Side-chain changes in a nanobody against an Onchocercidae cytidyltransferase-like domain protein

Target sequence: MDDIALLVIGPKFMQDIGILLASISKTITNKLYVRVAAELDLFEVLSQVYMEGSRVCDTLDIRIIIDDSRERTFKTIISEDKTIECNRTIEKSYDAVVLGGTFDRLHNGHKLLLSRAVMAASERIICGITCGDMIKSKISNDLAELQSIRREDFFSPHVNFALASLN

Starting nanobody: QVQLVETGGGLVQPGGSLKLSCAASGSISSLDAMGWYRQAPGKQRELVATMLRSGLILSEDSVKGRFTISRDNAKNTVYLQMNSLKPEDTAVYYCNANLLSNKSQDYWGQGTQVTVSS

Predicted structure:
Amino acid sequence: MDDIALLVIGPKFMQDIGILLASISKTITNKLYVRVAAELDLFEVLSQVYMEGSRVCDTLDIRIIIDDSRERTFKTIISEDKTIECNRTIEKSYDAVVLGGTFDRLHNGHKLLLSRAVMAASERIICGITCGDMIKSKISNDLAELQSIRREDFFSPHVNFALASLN
Amino acid sequence: QVQLVETGGGLVQPGGSLKLSCAASGSISSLDAMGWYRQAPGKQRELVATMLRSGLILSEDSVKGRFTISRDNAKNTVYLQMNSLKPEDTAVYYCNANLLSNKSQDYWGQGTQVTVSS
Repeated sequence: MDDIALLVIGPKFMQDIGILLASISKTITNKLYVRVAAELDLFEVLSQVYMEGSRVCDTLDIRIIIDDSRERTFKTIISEDKTIECNRTIEKSYDAVVLGGTFDRLHNGHKLLLSRAVMAASERIICGITCGDMIKSKISNDLAELQSIRREDFFSPHVNFALASLN
Repeated sequence: QVQLVETGGGLVQPGGSLKLSCAASGSISSLDAMGWYRQAPGKQRELVATMLRSGLILSEDSVKGRFTISRDNAKNTVYLQMNSLKPEDTAVYYCNANLLSNKSQDYWGQGTQVTVSS
């Protein structure tokens, strides 16, 4: 058993996100992938799920799928309705989005920030590091970690991460 | 404290039906969820179906359309009607009640065996 599951969120599940996640976390201990019904506001779902996840099941690795069309198979699928449509078009306002922070260990705050950046940017996400100069190896390592996380879970394969010094 | 007692398990042929019951006793405050989990030999426990306080039902897709969860509030009892049973439904079925506040607090029954065999 691969204690990984897919949760499909429709309008009904939005009412009870906290107890929903707590119930799932009793048996799913590794990763919970989440797809969101096309009719729902993706920003609202991202915010509620990641916030409630931190509150009620902070050890569960929750990953909300944004625009990854890759086919995946799950042995455990939890949905309010087997017929929910999740495919959506995301209107991206910018070629690139700039944000700051340290991304060496992904937590729900990072996932929310990165997810919102992916929704806004068609080509690049530029992650600014607040220290002045960076050692070349740290830049390469941070980029590799971001791209590895990105390829696994929740971004368009066309969006690239880049690091930049902000100052 | 909440004590949970499951009944209704047994042996049934493929395609058959069973109805499980879980009666809650003891001190009860507002519970946020009551439902059913199952564990087959050599496998991890998995969700079957749970009913949230709002009446919303959370269930695994593999049992949708075949299993129906219901509640009798007067008897503090939750039921699982299992139809079109398959050999892969063979497991120990556990009742669970959950109270969610700042921390999740779980109450578990002892389990009832369901065996689906030709």

The site on this cytidyltransferase-like domain-containing protein is largely helical. The binder's CDR1 and CDR2 meet the target between K12 and L20, while CDR3 reaches target I19, K26, R55 and V56. The binder's framework touches target S23, K26, T27 and the strand from T76 to S79. Residues are numbered sequentially along each chain, not by an antibody scheme.

All structures and outcomes here are computed, and no affinity has been measured. Each mutant is built on, and compared with, the best design so far, called the incumbent. Every change is to the binder.

1. What do L58N and S101A do, given that L58 packs on target F13 and L20, and S101's backbone hydrogen-bonds to target R55? Predicted binding is much weaker, with no reliable pose. Alanine keeps the backbone, so the likelier cause is a polar amide placed against two hydrophobic side chains.

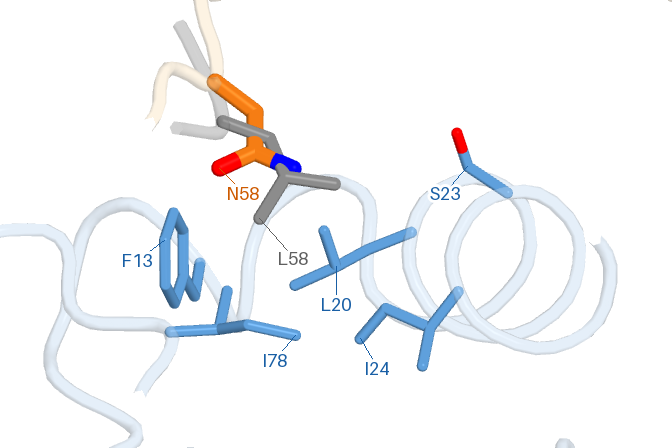
L58N near target F13, L20 and I78, with the old side chain gray, the new one orange and target residues blue. Dashes in these pictures mark polar contacts in a single prediction; the text counts only contacts that most of the models share.

2. L52 lies against target D16 and I19, and L56 against target K12 and F13. How do L52K and L56R fare? The mutant badly underperforms in silico and cannot be placed with confidence. Both changes replace hydrophobic packing with charge, and target K12 may repel the arginine.

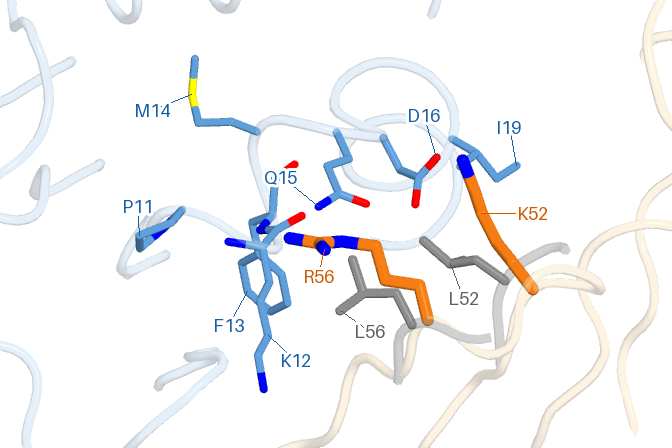
L52K and L56R near target K12, F13, D16 and I19.

3. What follows from L52D and N98D, where L52 touches target D16 and I19, and N98 touches target I19 and K26? A large predicted loss follows, leaving the pose uncertain. An aspartate could pair with target K26, but the one at 52 probably clashes in charge with target D16.

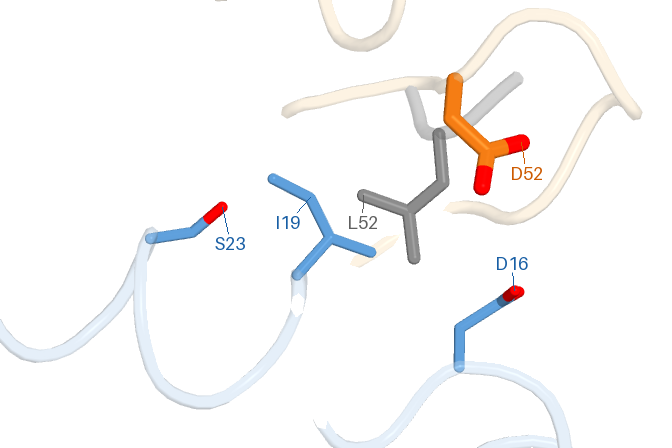
L52D near target D16, I19 and S23.

4. Suppose L52R and L56R replace the leucines covering target D16, I19, K12 and F13. What happens? This is expected to hurt severely, and no dependable complex emerges. Any attraction to target D16 apparently fails to repay the lost nonpolar contact.

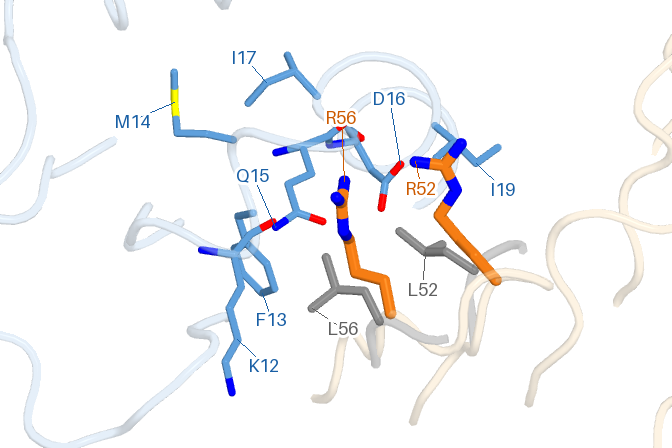
L52R and L56R near target K12, F13, D16 and I19.

5. N96 rests on target K26, and S101 bonds through its backbone to target R55. What is the effect of N96S with S101R? The mutant outperforms in silico and becomes the incumbent. Binder S96, N98 and the A97 backbone now hydrogen-bond to target K26, although D106 loses its salt bridge to it. R101 keeps the backbone bond. The smaller serine may let the lysine settle among these partners, but neither change is tested alone.

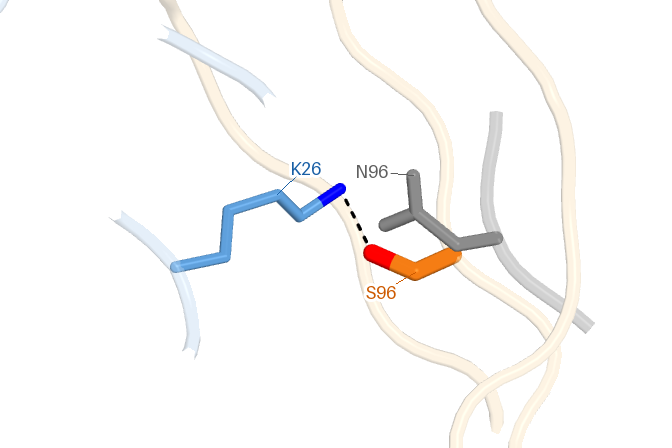
N96S beside target K26.

6. How does the new incumbent take S54T and L58S, when S54 hydrogen-bonds to target D16, and L58 packs on target F13, L20 and I78? The predicted loss is large, with no convincing pose. Threonine retains a hydroxyl, so suspicion falls mainly on serine leaving the hydrophobic patch uncovered.

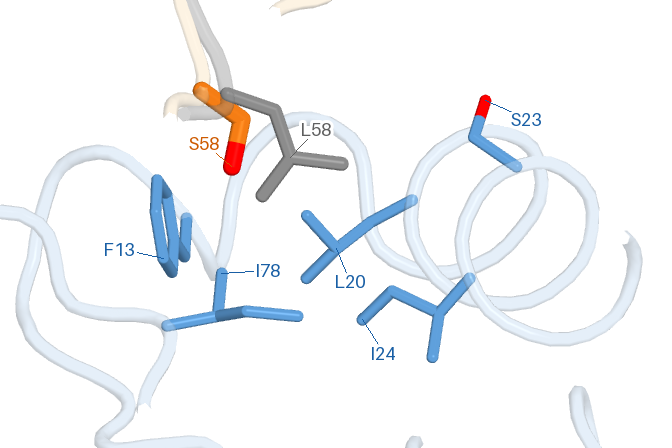
L58S near target F13, L20 and I78.

7. L58 covers target F13, L20 and I78, while N102's backbone bonds to target R55. What comes of L58D with N102L? Predicted binding is far weaker, and the binder finds no settled position. Burying a carboxylate among nonpolar residues is probably costly, though N102L may contribute.

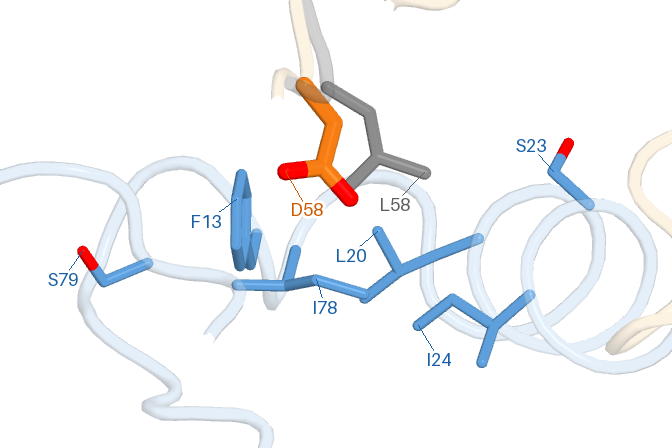
L58D near target F13, L20 and I78.

8. What about A33L and S96A, given that A33 touches target I19, and S96 hydrogen-bonds to target K26? The pair is expected to hurt greatly, and the model offers no trustworthy pose. Leucine may crowd target I19, while alanine removes the bonding hydroxyl. Either could be responsible.

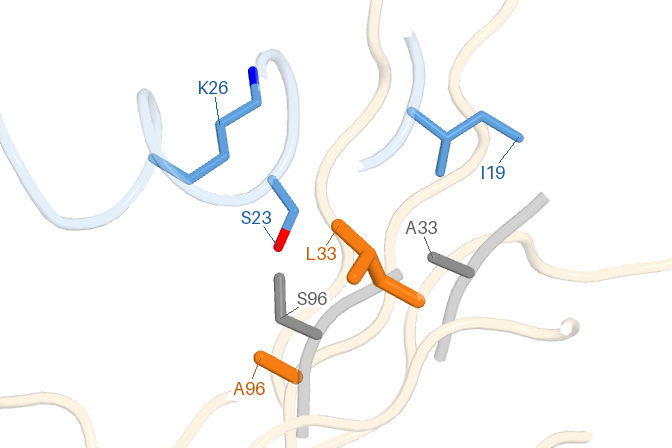
A33L and S96A near target I19, S23 and K26.

9. L58 meets target F13, L20 and I78, and L100 meets target I19 and V56. Where do L58F and L100I leave the design? Predicted binding is about unchanged, so the incumbent stays. F58 keeps the patch and adds target S23, while I100 trades target V56 for A22. Binder A33 and N98 lose touch with target I19, and R101 loses its bond to target R55. Position 58 seems to tolerate another large hydrophobic residue.

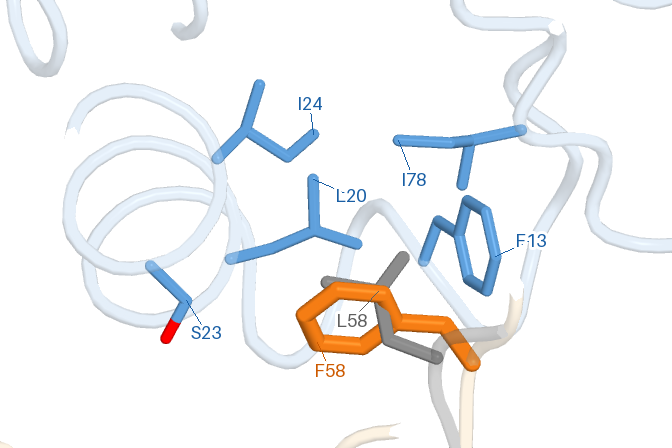
L58F near target F13, L20, S23 and I78.

10. What results from A33L with N102G, where A33 packs on target I19, and N102's backbone bonds to target R55? The mutant falls far behind in silico, without a credible pose. Leucine again accompanies a loss, now with S96 intact, which suggests crowding at 33. Glycine may also loosen CDR3.

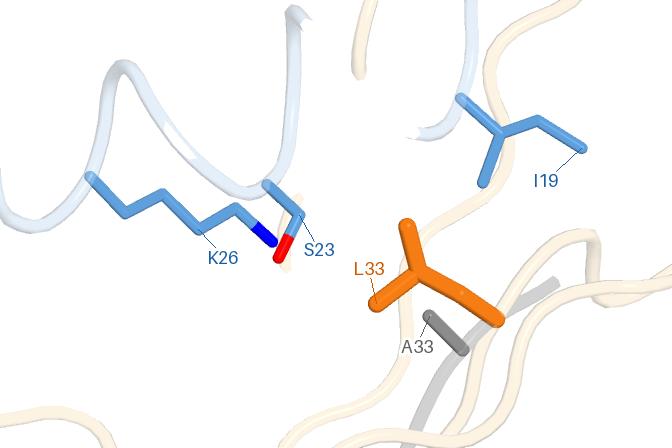
A33L near target I19, S23 and K26.

11. A33 sits against target I19, and D106 against target K26. How do A33V and D106N compare? They bring a steep predicted loss and an unresolved pose. Even valine may be too bulky here, although removing a negative charge beside the lysine could also matter.

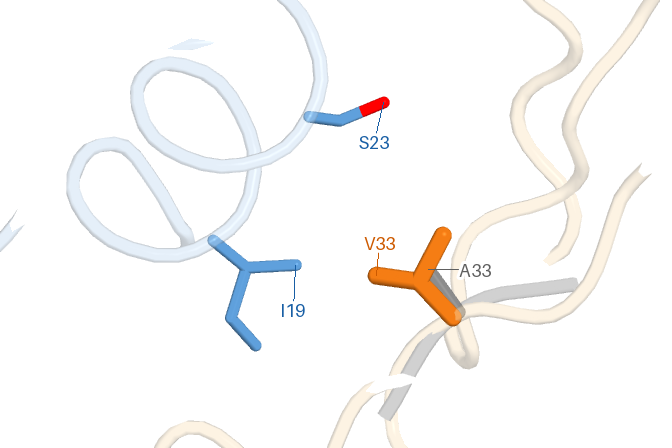
A33V near target I19 and S23.

12. What happens with L52W and L100W, replacing leucines that share target I19 and touch target D16 and V56, respectively? Predicted binding is much weaker, and no pose is well supported. Two indole rings may be more than the space around target I19 can hold.

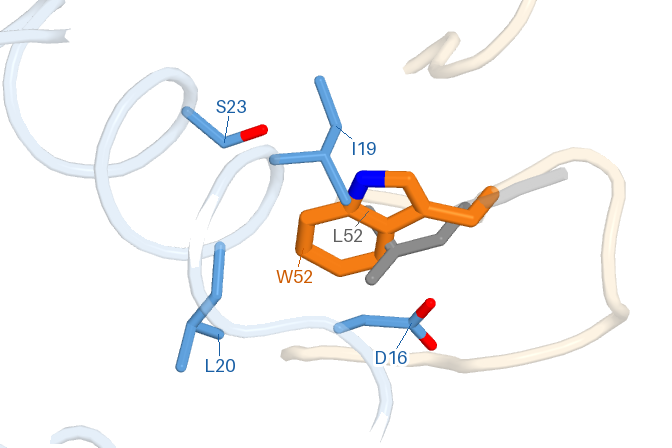
L52W near target D16, I19, L20 and S23.

13. L52 contacts target D16 and I19, and L56 contacts target K12 and F13. What do L52F and L56I produce? They give a predicted gain, and this mutant becomes the incumbent. Both positions keep their partners, with F52 adding target L20 and I56 adding target Q15, though L100 leaves target V56. The pair probably fills the surface better without adding charge or tryptophan's bulk, but their separate contributions are unknown.

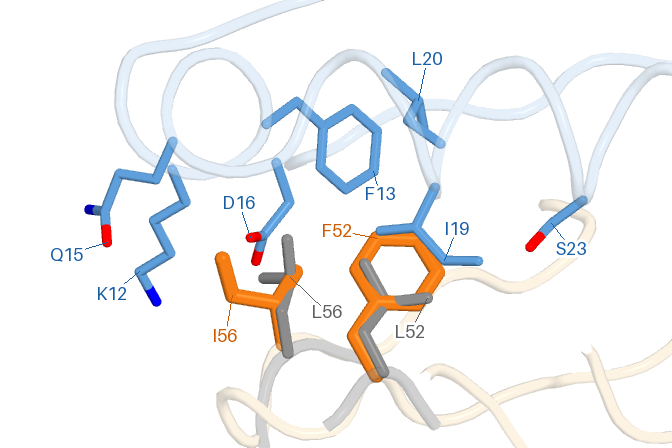
L52F and L56I near target K12, F13, Q15, D16, I19 and L20.

14. N98 packs on target I19 and K26 and hydrogen-bonds to the latter, while K103 only grazes target R55 and D58. How do N98L and K103S perform? The mutant draws level in silico and is not kept. L98 gives up the bond but adds target A22, and S103 makes no lasting contact. L100 gains target A22 and V56, while A33 loses target I19. Extra packing may offset the missing bond.

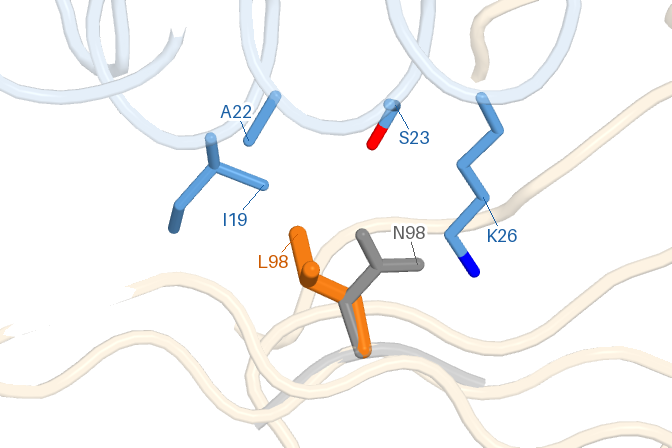
N98L near target I19, A22 and K26.

15. With N98 touching target I19 and bonding to target K26, and Y107 just brushing that lysine, what do N98S and Y107T do? There is no real predicted difference, and the incumbent stands. S98 keeps the bond without the packing, and T107 has no stable contact. D106 exchanges packing on target K26 for a salt bridge, A97 loses its bond there, and K103 bonds to the backbone of target V56. The lysine's partners appear partly interchangeable.

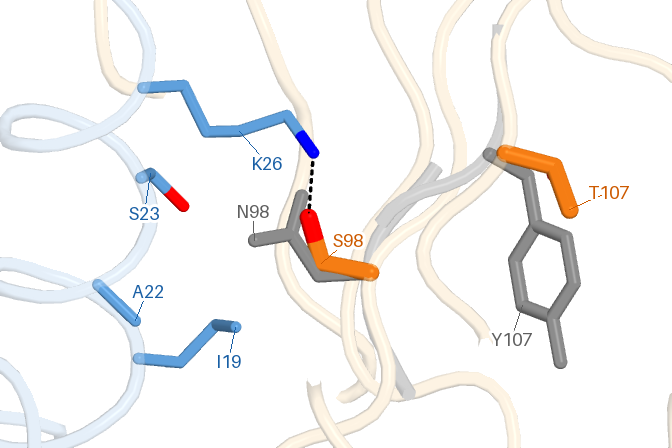
N98S and Y107T near target I19, A22 and K26.

16. How do A33E and D106Q fare, where A33 packs on target I19, and D106 on target K26? They are expected to hurt badly, and the binder's placement becomes unreliable. Glutamate brings bulk and charge against an isoleucine, fitting the idea of a tight spot at 33, though D106Q may share the blame.

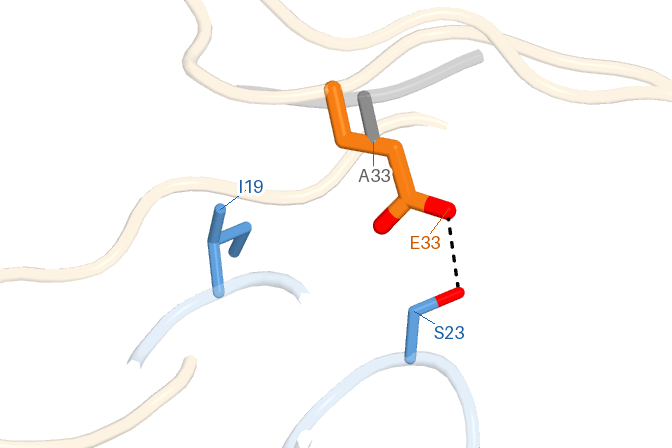
A33E near target I19 and S23.

The best design overall is mutant 13, which carries L52F, L56I, N96S and S101R. Its interface is modelled with confidence, and its predicted binding is far stronger than that of the start.

Final nanobody: QVQLVETGGGLVQPGGSLKLSCAASGSISSLDAMGWYRQAPGKQRELVATMFRSGIILSEDSVKGRFTISRDNAKNTVYLQMNSLKPEDTAVYYCSANLLRNKSQDYWGQGTQVTVSS

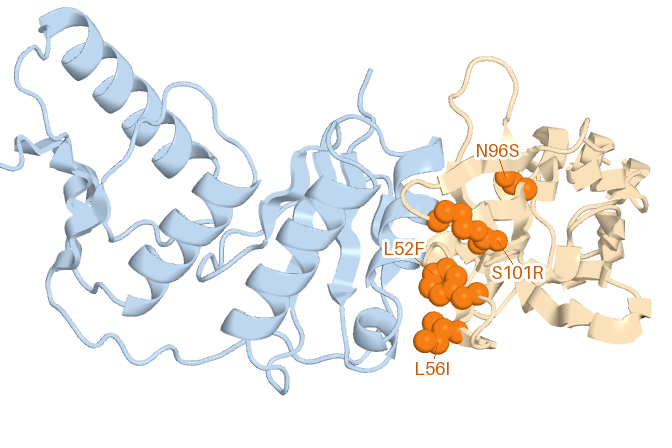
The final complex, with the target pale blue, the binder pale orange and side chains that differ from the start as orange spheres.

The predictions favor hydrophobic CDR2 side chains over target F13, I19 and L20: phenylalanine at binder position 52, isoleucine at 56, and leucine or phenylalanine at 58. They also favor keeping alanine at 33, against target I19, and surrounding target K26 with hydrogen-bond partners, including serine at 96. Position 98 accepts asparagine, serine or leucine, and 100 accepts leucine or isoleucine.

The favored design also retains binder S54 against target D16, D106 against target K26, and backbone bonds from 101 and 102 to target R55. Framework Y37, D61 and K64 hydrogen-bond to target S23, I77 and S79, although no mutant tests them.

The predictions argue against charge at 52 or 56, small polar or acidic residues at 58, paired tryptophans at 52 and 100, and larger side chains at 33. Because every mutant carries two changes, these preferences are inferences, firmest where several mutants agree.